The target, a bacterial response regulator: MGKGNILLVDDEEIVLVGWREELKSAGYTVRTASNPQKAIDMVREEKPDIVFTDLAMPKMDGVEVCRQIKAIYPDTEVVFVSGHPQEIEVHLMDFVNAGGRDEYLRKPLLENELIEVTEKICRELNRAGRVSDQSRNKPIDQ

The starting design, a minibinder of 94 residues: GRLVEYYSQYYVIARPPGSTDDDDLRLFKLRFPPFEVDVEGLSYDELYEKLEEKAEEVFEENIHEFIGDLDPVEVALPWFISVEDYERRLRARQ

Predicted structure:
Amino acid sequence: MGKGNILLVDDEEIVLVGWREELKSAGYTVRTASNPQKAIDMVREEKPDIVFTDLAMPKMDGVEVCRQIKAIYPDTEVVFVSGHPQEIEVHLMDFVNAGGRDEYLRKPLLENELIEVTEKICRELNRAGRVSDQSRNKPIDQ
Amino acid sequence: GRLVEYYSQYYVIARPPGSTDDDDLRLFKLRFPPFEVDVEGLSYDELYEKLEEKAEEVFEENIHEFIGDLDPVEVALPWFISVEDYERRLRARQ
């Protein structure tokens, strides 16, 4: 059984490569999107458990990405990742109001920080019964 | 002035000299030796420009201590964290 389905959204491809490698080695299923519209399309194709999104992307910021993802799957957790302290100060409230988590990540990430946050959120989702599992959709044969 | 020490941190992709084989690419996540910046009176944009300038100097002086004879072929924009903030965040995770 997989540990969880993760979508990484960032406009720097080298960052996506690095983070995907870390999470895949920890046993997660990982998809990546280098732009906001592709990220939304991928969510529609398959529900992720967690989306990590950078705010500063061309054409659509991470708050709008979060809003659209939560409109599709309210149970998908969306985590804001920022490299600029001023982005956090200005945008965190809007992100949370759009349905995102109030726990955010600051670049540069510390050793194992991405994995640790992912594990924490996945534990919360499992405790709440929010799992991405095809077997949950099958009727129990009574 | 007000001097603050910063780390710069990079993702770097490198490969052996002369190689064009993508299977030879290697990803590095690197934190470079700290440098000082006088931050007094600077806007965020001005501070960031100074950080980038200093980080480039430190990168050029130190990159081969991390990657040896490999050639850096792709370098992400650097991320910055003050030494004080880095230590604070490490303590908070324990």
């Amino acid at each position: 059984m997989g540990k969880g389905n993760i979508l990484l959204v960032d406009d720097e491809e080298i960052v996506l490569v690095g983070w995907r490698e870390e999470l895949k080695s920890a046993g997660y299923t990982v998809r990546t999107a280098s732009n906001p519209q592709k990220a939304i399309d991928m969510v529609r194709e398959e529900k992720p458990d967690i989306v990590f999104t950078d705010l500063a992307m061309p054409k659509m910021d991470g708050v709008e990405v979060c809003r659209q993802i939560k409109a599709i799957y309210p149970d998908t957790e969306v985590v804001f990742v920022s490299g600029h302290p001023q982005e956090i100060e200005v945008h965190l409230m809007d992100f949370v109001n759009a349905g995102g988590r109030d726990e955010y990540l600051r670049k540069p990430l510390l050793e194992n920080e991405l994995i640790e946050v992912t594990e924490k959120i996945c534990r919360e989702l499992n405790r709440a019964g929010r799992v991405s599992d095809q077997s949950r959709n099958k009727p129990i044969d009574q | 002035g007000r001097l603050v020490e910063y780390y710069s941190q990079y993702y770097v992709i490198a490969r052996p000299p002369g190689s064009t084989d993508d299977d030879d690419l290697r990803l590095f996540k690197l934190r470079f030796p700290p440098f000082e910046v006088d931050v007094e009176g600077l806007s965020y944009d001005e501070l960031y420009e100074k950080l980038e300038e200093k980080a480039e100097e430190v990168f050029e002086e130190n990159i081969h201590e991390f990657i040896g004879d490999l050639d850096p072929v792709e370098v992400a924009l650097p991320w910055f964290i003050s030494v004080e903030d880095y230590e604070r965040r490490l303590r908070a995770r324990q």

The site on the target includes a largely nonpolar helical patch (Ile14, Val15, Val17, Gly18 and Trp19) and a loop carrying Pro108 and Leu110. Glutamates 12, 21, 22, 111, 113 and 116 lie around them, along with Arg106, Lys107 and a second loop bearing His84 and Pro85. The binder meets this surface with its strands, a loop and two helices. All structures and binding changes described here are computational predictions, not experimental observations.

## Mutant 1: Arg89→Trp

Can tryptophan stand in for Arg89, in the binder's second helix? The arginine hydrogen-bonds to the backbone of target Arg106 and Pro108, rests against Arg106 and Leu110, and forms a salt bridge with Glu113.

The mutant is predicted to bind more weakly than the start, and it cannot be placed reliably on the target. Tryptophan removes a positive charge from beside target Arg106, but losing the salt bridge and arginine's several hydrogen-bond donors probably costs more.

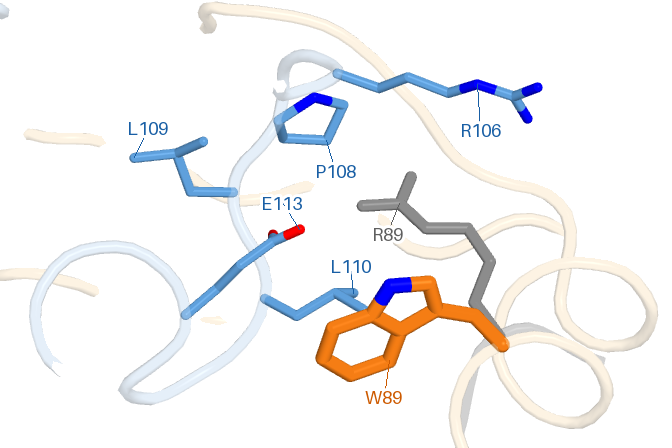
Arg89→Trp, with the old side chain in gray, the new one in orange, and target residues including Arg106, Pro108 and Glu113 in blue. Each close-up shows one of several predicted models, with close polar atoms joined by dashes; the text follows the consensus of the predictions, so the two can differ.

## Mutant 2: Tyr11→Ala

Tyr11, on the binder's first strand, lies against target Ile14, Val15 and Gly18 and hydrogen-bonds to Trp19. What happens when it shrinks to alanine?

The mutation is predicted to diminish binding. No well-defined complex emerges. Because target Gly18 has no side chain, it likely leaves room that a ring can fill and a methyl group cannot.

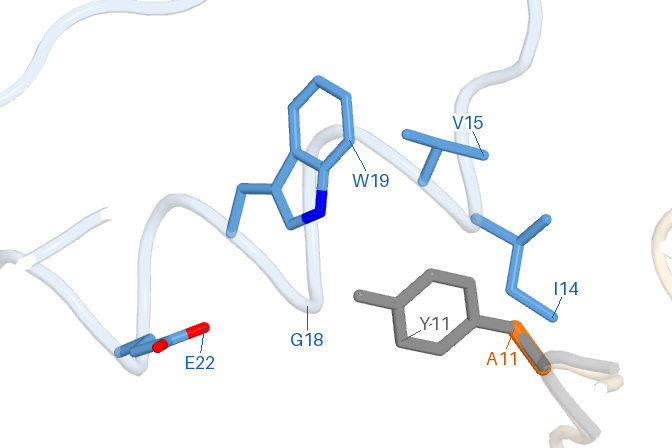
Tyr11→Ala beside target Ile14, Val15, Gly18 and Trp19.

## Mutant 3: Tyr86→Phe

Does phenylalanine serve in place of binder Tyr86, which leans on target Leu110 from the second helix?

This mutant is predicted to bind more weakly, and its position on the target is uncertain. Only a hydroxyl is removed, and the tyrosine's contact with Leu110 does not explain why that should matter. The position may prefer a side chain with a polar tip.

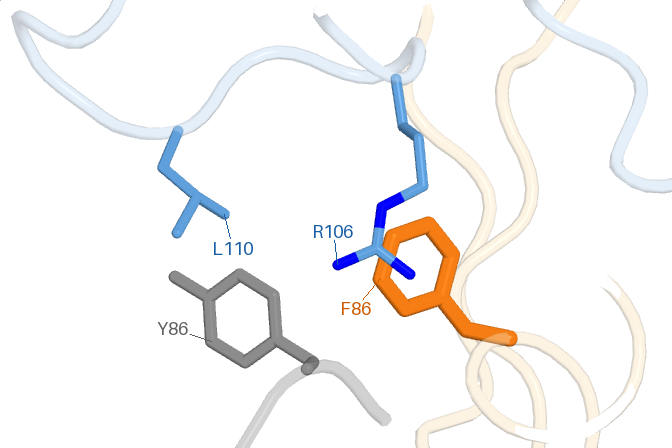
Tyr86→Phe, overlaid on the earlier design's pose, with target Arg106 and Leu110.

## Mutant 4: Leu27→Lys

Leu27, on the binder's second strand, touches target Ile14 and Val17. How does lysine fare there?

Lysine is predicted to diminish binding. The model finds no dependable arrangement for the pair, plausibly because a charged group is costly to hold against two nonpolar side chains.

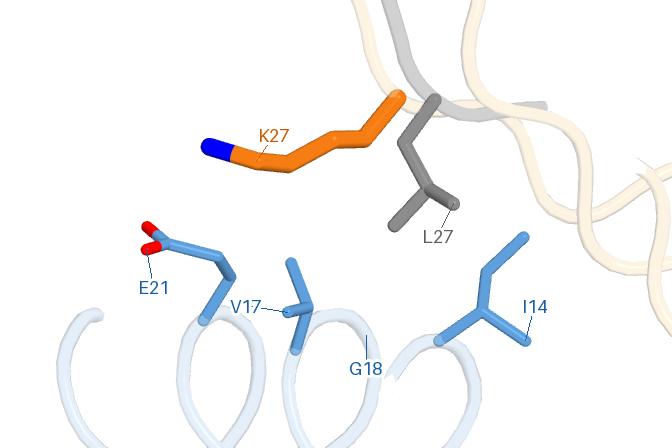
Leu27→Lys near target Ile14, Val17 and Glu21.

## Mutant 5: Gln9→Arg

What does arginine do in place of Gln9, a residue of the binder's first strand that contacts target Pro108?

The arginine mutant is predicted to bind more weakly. Its contacts cannot be assigned with confidence. Although target Glu111 is nearby, the long, charged side chain may be a poor fit beside the proline ring.

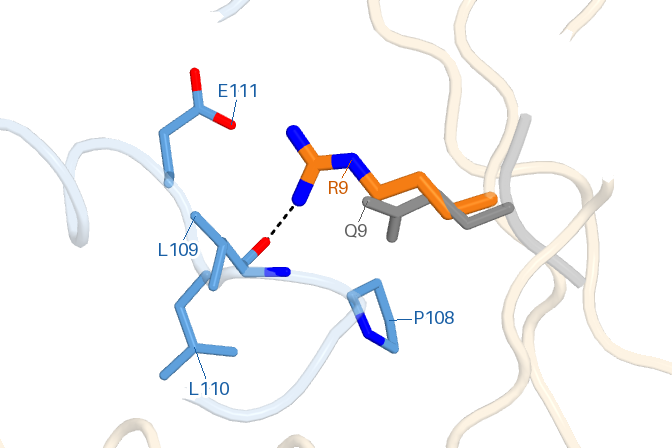
Gln9→Arg alongside the target loop from Pro108 to Glu111.

## Mutant 6: Arg89→Gly

What if binder Arg89 becomes glycine, removing the side chain that reaches target Arg106, Pro108, Leu110 and Glu113?

The change is predicted to diminish binding, and it leaves no trustworthy model of the complex. With both a bulky residue and a minimal one falling short, arginine's charge and hydrogen bonds seem to matter more than size alone.

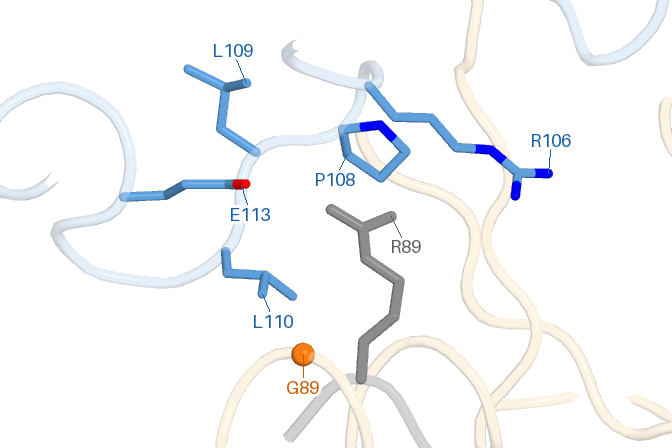
Arg89→Gly with target Arg106, Pro108, Leu110 and Glu113.

## Mutant 7: Leu27→Gly

Can glycine replace binder Leu27, which covers target Ile14 and Val17?

This mutant is predicted to bind more weakly, so the start remains the best design so far. How the mutant would dock is unclear. As with lysine, the loss of a suitable nonpolar contact is a likely cause, and glycine may also loosen the strand.

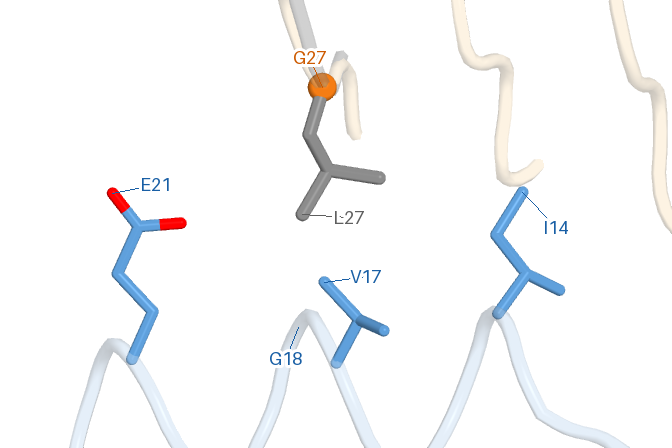
Leu27→Gly, overlaid on the earlier design's pose, near target Ile14 and Val17.

## Mutant 8: Tyr86→Arg

How does the design respond when binder Tyr86, resting on target Leu110, becomes arginine?

It is predicted to bind more tightly, and this mutant becomes the best design so far. Arg86 forms a salt bridge with target Glu111, while binder Leu90 comes into contact with Leu110. Arginine probably helps by bringing a positive tip to an acidic edge of the site, which neither tyrosine nor phenylalanine can do.

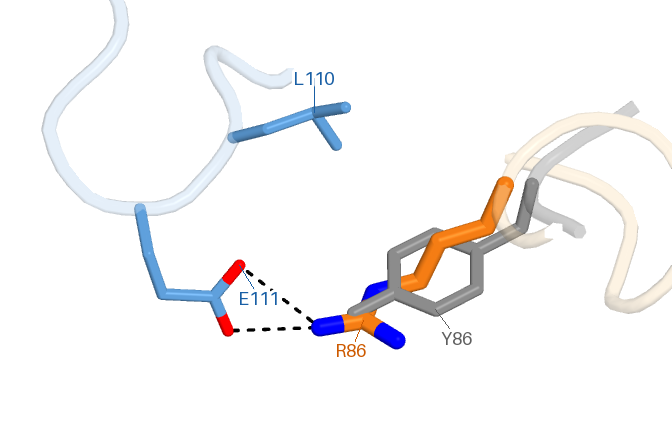
Tyr86→Arg next to target Leu110 and Glu111.

## Mutant 9: Tyr44→Ser

In the best design so far, Tyr44 of the first helix lies against target His84, Pro85 and Gln86. What follows from changing it to serine?

The mutant is predicted to bind far more weakly and is set aside. It has no reliable placement on the target. Losing the ring's contact with this loop may contribute in this particular design, but the contacts do not account for so large a drop.

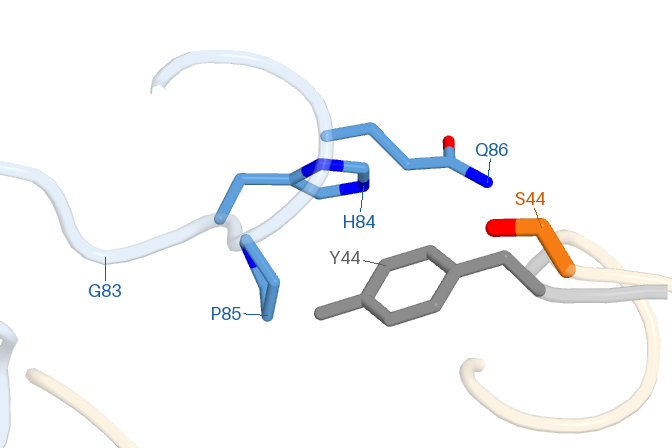
Tyr44→Ser, overlaid on the earlier design's pose, with target His84, Pro85 and Gln86.

## Mutant 10: Gln9→Tyr

Does tyrosine suit the spot where binder Gln9 meets target Pro108?

The mutation is predicted to boost binding and is carried forward with Arg86. Tyr9 keeps the Pro108 contact and hydrogen-bonds to target Glu111, and binder Arg86 now also touches Leu110. Aromatic rings often sit favorably against proline, which may explain why tyrosine helps here where arginine does not.

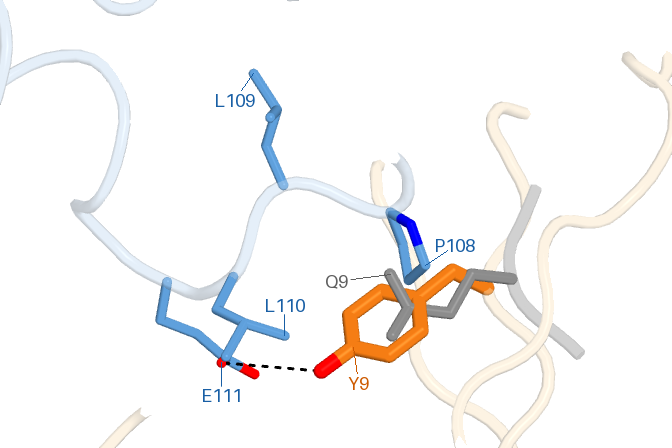
Gln9→Tyr beside target Pro108, Leu110 and Glu111.

## Mutant 11: Trp79→Gln

Trp79, on the binder's fifth strand, contacts target Val15, Lys107 and Pro108. What is the effect of a smaller, polar glutamine?

This mutant is predicted to bind more tightly and becomes the best design so far. Gln79 retains Lys107 and Pro108 but gives up Val15. Elsewhere, binder Leu77 settles against target Glu12, and binder Tyr44 loses a hydrogen bond that it makes to target His84 in the preceding design. Removing bulk may let the binder seat itself a little differently.

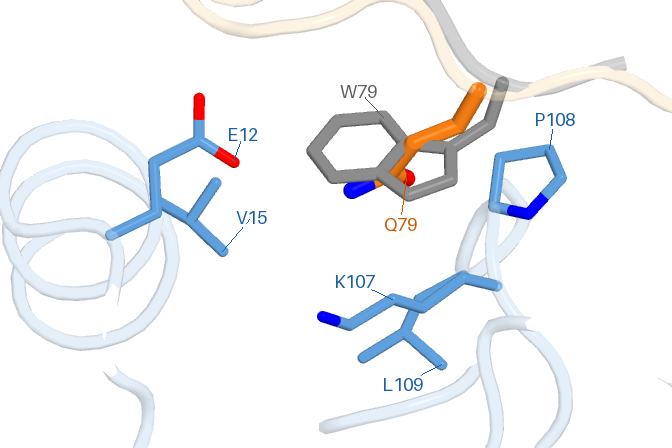
Trp79→Gln among target Glu12, Val15, Lys107 and Pro108.

## Mutant 12: Leu90→Lys

What does lysine bring in place of Leu90, which touches target Leu110 from the binder's second helix?

Predicted binding is about the same, and leucine stays. Lys90 only grazes Leu110 and forms no salt bridge with nearby target Glu111, suggesting that this position contributes little.

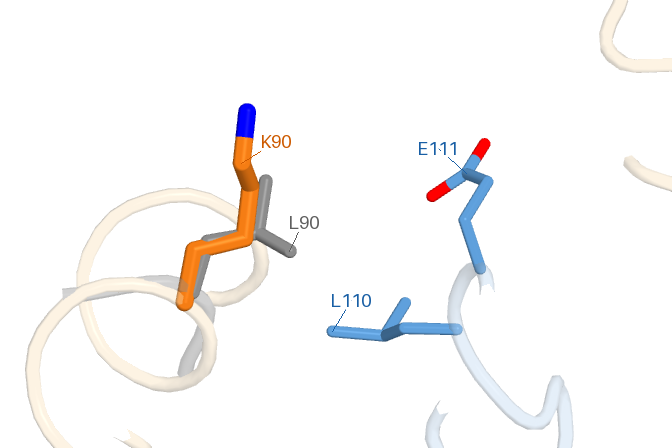
Leu90→Lys near target Leu110 and Glu111.

## Mutant 13: Tyr44→Asp

Binder Tyr44 now rests on target His84 and Pro85. How does aspartate compare?

Predicted binding is essentially unchanged, and the mutation is not kept. Asp44 makes only a glancing contact with target Gln86. The contrast with serine may arise because the design now carries Tyr9 and Gln79 and depends less on this loop, though the two substitutions are never compared in the same design.

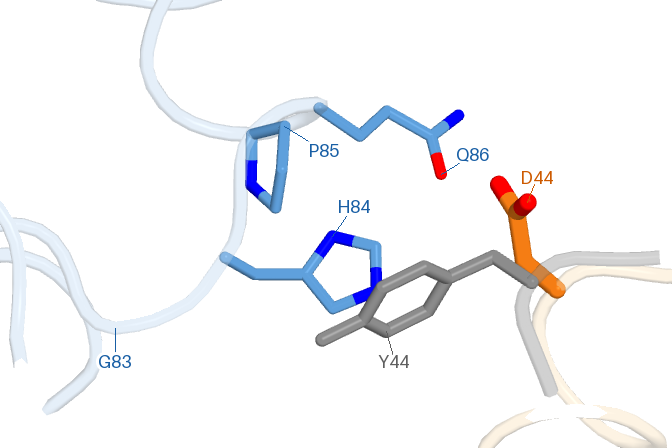
Tyr44→Asp beside the target loop from Gly83 to Gln86.

## Mutant 14: Glu74→Lys

Does it matter if lysine reverses the charge of Glu74, which lies against target Ile14 on the binder's fourth strand?

The mutant is predicted to bind about as tightly as the best design so far, which keeps its glutamate. Lys74 scarcely reaches Ile14, while a salt bridge appears between binder Asp85 and target Arg106. Charge at position 74 seems unimportant, perhaps because its partner is nonpolar.

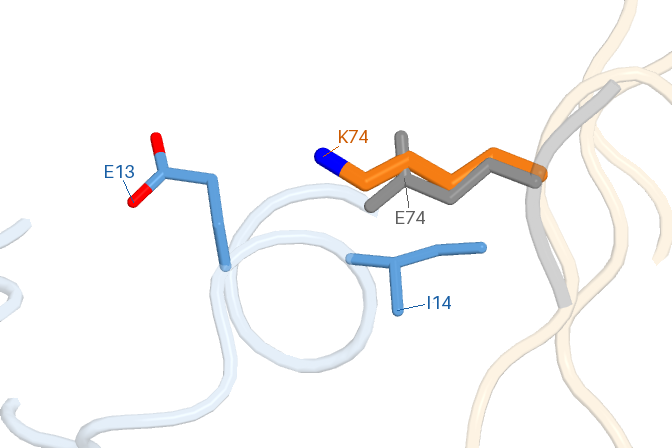
Glu74→Lys with target Glu13 and Ile14.

## Mutant 15: Tyr11→Phe/Ala76→Ser

Binder Tyr11 covers target Ile14, Val15, Gly18 and Trp19, with a hydrogen bond to Trp19, and Ala76 in a binder loop touches Ile14. What happens when they become phenylalanine and serine together?

The pair is predicted to boost binding, and both mutations are carried forward. Phe11 covers the same residues without the hydrogen bond, and Ser76 lightly brushes target Glu12, Ile14 and Val15. Neither mutation is tested alone, so neither can take the credit. Read beside Tyr11→Ala, the result suggests that position 11 needs its ring more than its hydroxyl.

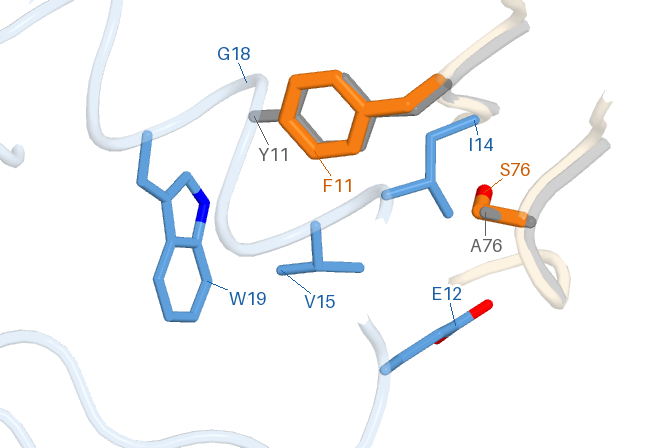
Tyr11→Phe/Ala76→Ser with target Glu12, Ile14, Val15, Gly18 and Trp19.

## Mutant 16: Leu27→Met/Tyr44→Gly

Binder Leu27 now contacts target Val17 and Glu21, while Tyr44 sits on target His84 and Pro85. How do methionine and glycine do in their places?

Together they leave predicted binding about where it was, and neither is adopted. Met27 touches Val17, Gly18 and Glu21, and Gly44 makes no lasting contact. Methionine probably preserves the nonpolar cover that lysine and glycine fail to give at position 27. The Tyr44 ring again looks dispensable, although the two effects could be cancelling.

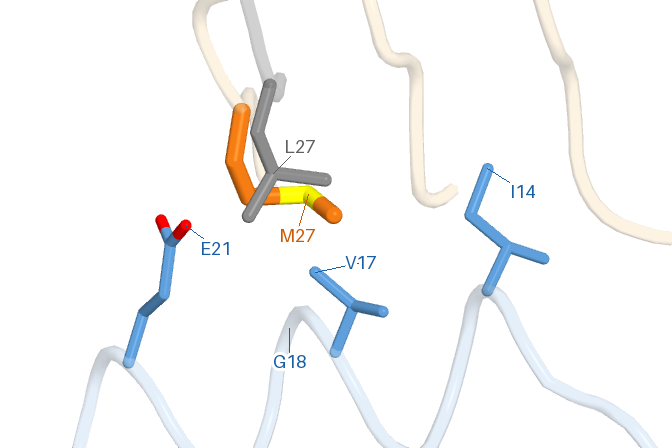
Leu27→Met against target Val17, Gly18 and Glu21.

## Mutant 17: Glu74→Ile/Leu77→Thr

Binder Glu74 touches target Ile14, and binder Leu77 lies against target Glu12, to which it also makes a backbone hydrogen bond. What comes of placing isoleucine at 74 and threonine at 77?

Binding is predicted to stay much the same, so the best design so far stands. Ile74 contacts Ile14, and Thr77 keeps the leucine's interactions while adding a hydrogen bond to Glu12. That bond may gain little because it replaces bonds to water.

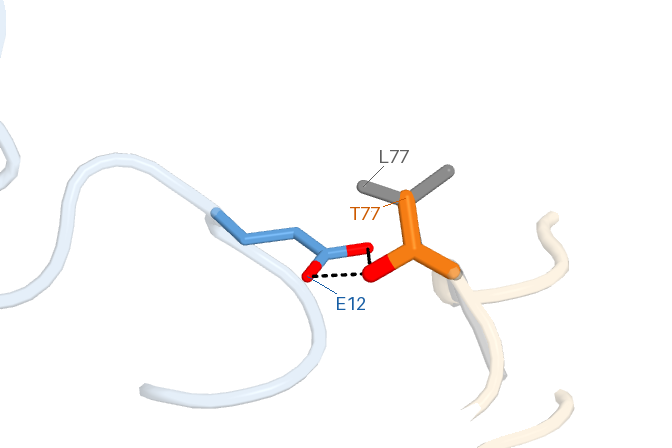
Leu77→Thr beside target Glu12.

## Mutant 18: Leu90→Ile

Does side-chain branching matter where binder Leu90 meets target Leu110?

The isoleucine mutant is predicted to bind about equally well and is not retained. Ile90 makes only faint contact with Leu110. As with lysine, loosening this contact appears to cost little.

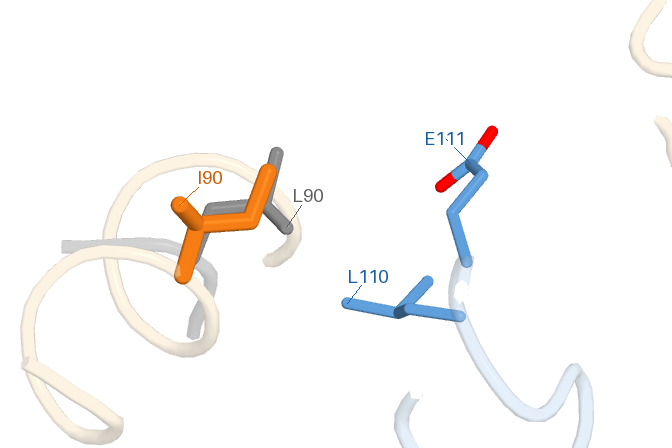
Leu90→Ile with target Leu110 and Glu111.

## Mutant 19: Glu74→Ala

What if binder Glu74, in contact with target Ile14, is trimmed to alanine?

Predicted binding hardly moves, and glutamate stays. Ala74 only just reaches Ile14. Together with the lysine and isoleucine mutants, this points to a position that tolerates changes in both size and charge.

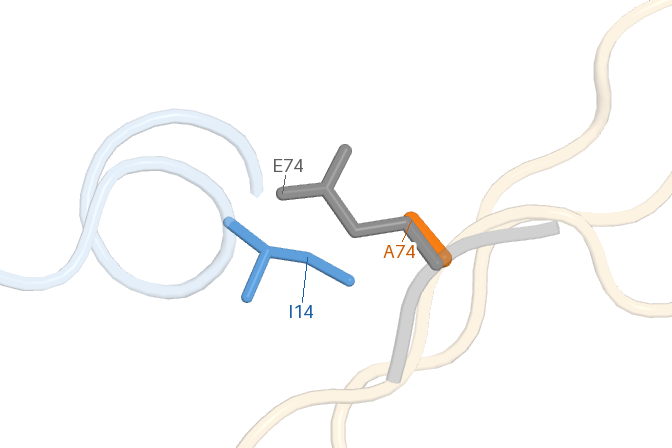
Glu74→Ala next to target Ile14.

## The best design overall

Mutant 15 is the best of the series. It carries Gln9→Tyr/Tyr11→Phe/Ala76→Ser/Trp79→Gln/Tyr86→Arg, has a confidently modelled interface, and is predicted to bind far more tightly than the start.

Its sequence: GRLVEYYSYYFVIARPPGSTDDDDLRLFKLRFPPFEVDVEGLSYDELYEKLEEKAEEVFEENIHEFIGDLDPVEVSLPQFISVEDRERRLRARQ

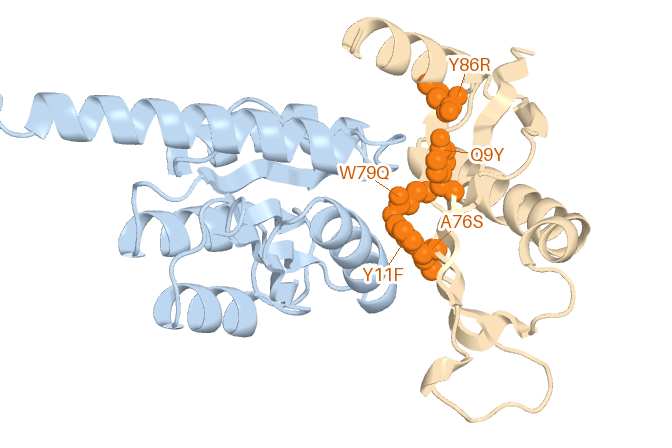
The whole final complex, with the target in pale blue, the binder in pale orange and the side chains that differ from the start as orange spheres.

## What this target wants from a binder

Over the target helix from Ile14 to Trp19, the predictions favor nonpolar cover: an aromatic ring at binder position 11 and leucine, or probably methionine, at 27, with Ile13 alongside. Around target Pro108, they favor tyrosine at binder position 9 and glutamine over tryptophan at 79, with Ile81 also in contact. Tyr9 keeps its proline contact in the final model but not its hydrogen bond, so its ring may be the more dependable feature.

Along the acidic rim, the predictions favor well-placed positive side chains. Binder Arg86 pairs with target Glu111, and binder Arg89 pairs with Glu113 while holding the target loop's backbone. In the final model, binder Lys29, Arg31 and Arg93 also form salt bridges with target Glu22, Glu111 and Glu116, respectively, though no mutant tests them.

On the binder, the predictions argue against alanine at 11, lysine or glycine at 27, arginine at 9, phenylalanine at 86, and tryptophan or glycine at 89. Positions 74 and 90 look permissive, and 77 accepts threonine in a double mutant that keeps its backbone hydrogen bond. Position 44 calls for care: serine sharply diminishes predicted binding in an earlier design, yet later designs tolerate losing the ring, so its value probably depends on the rest of the interface.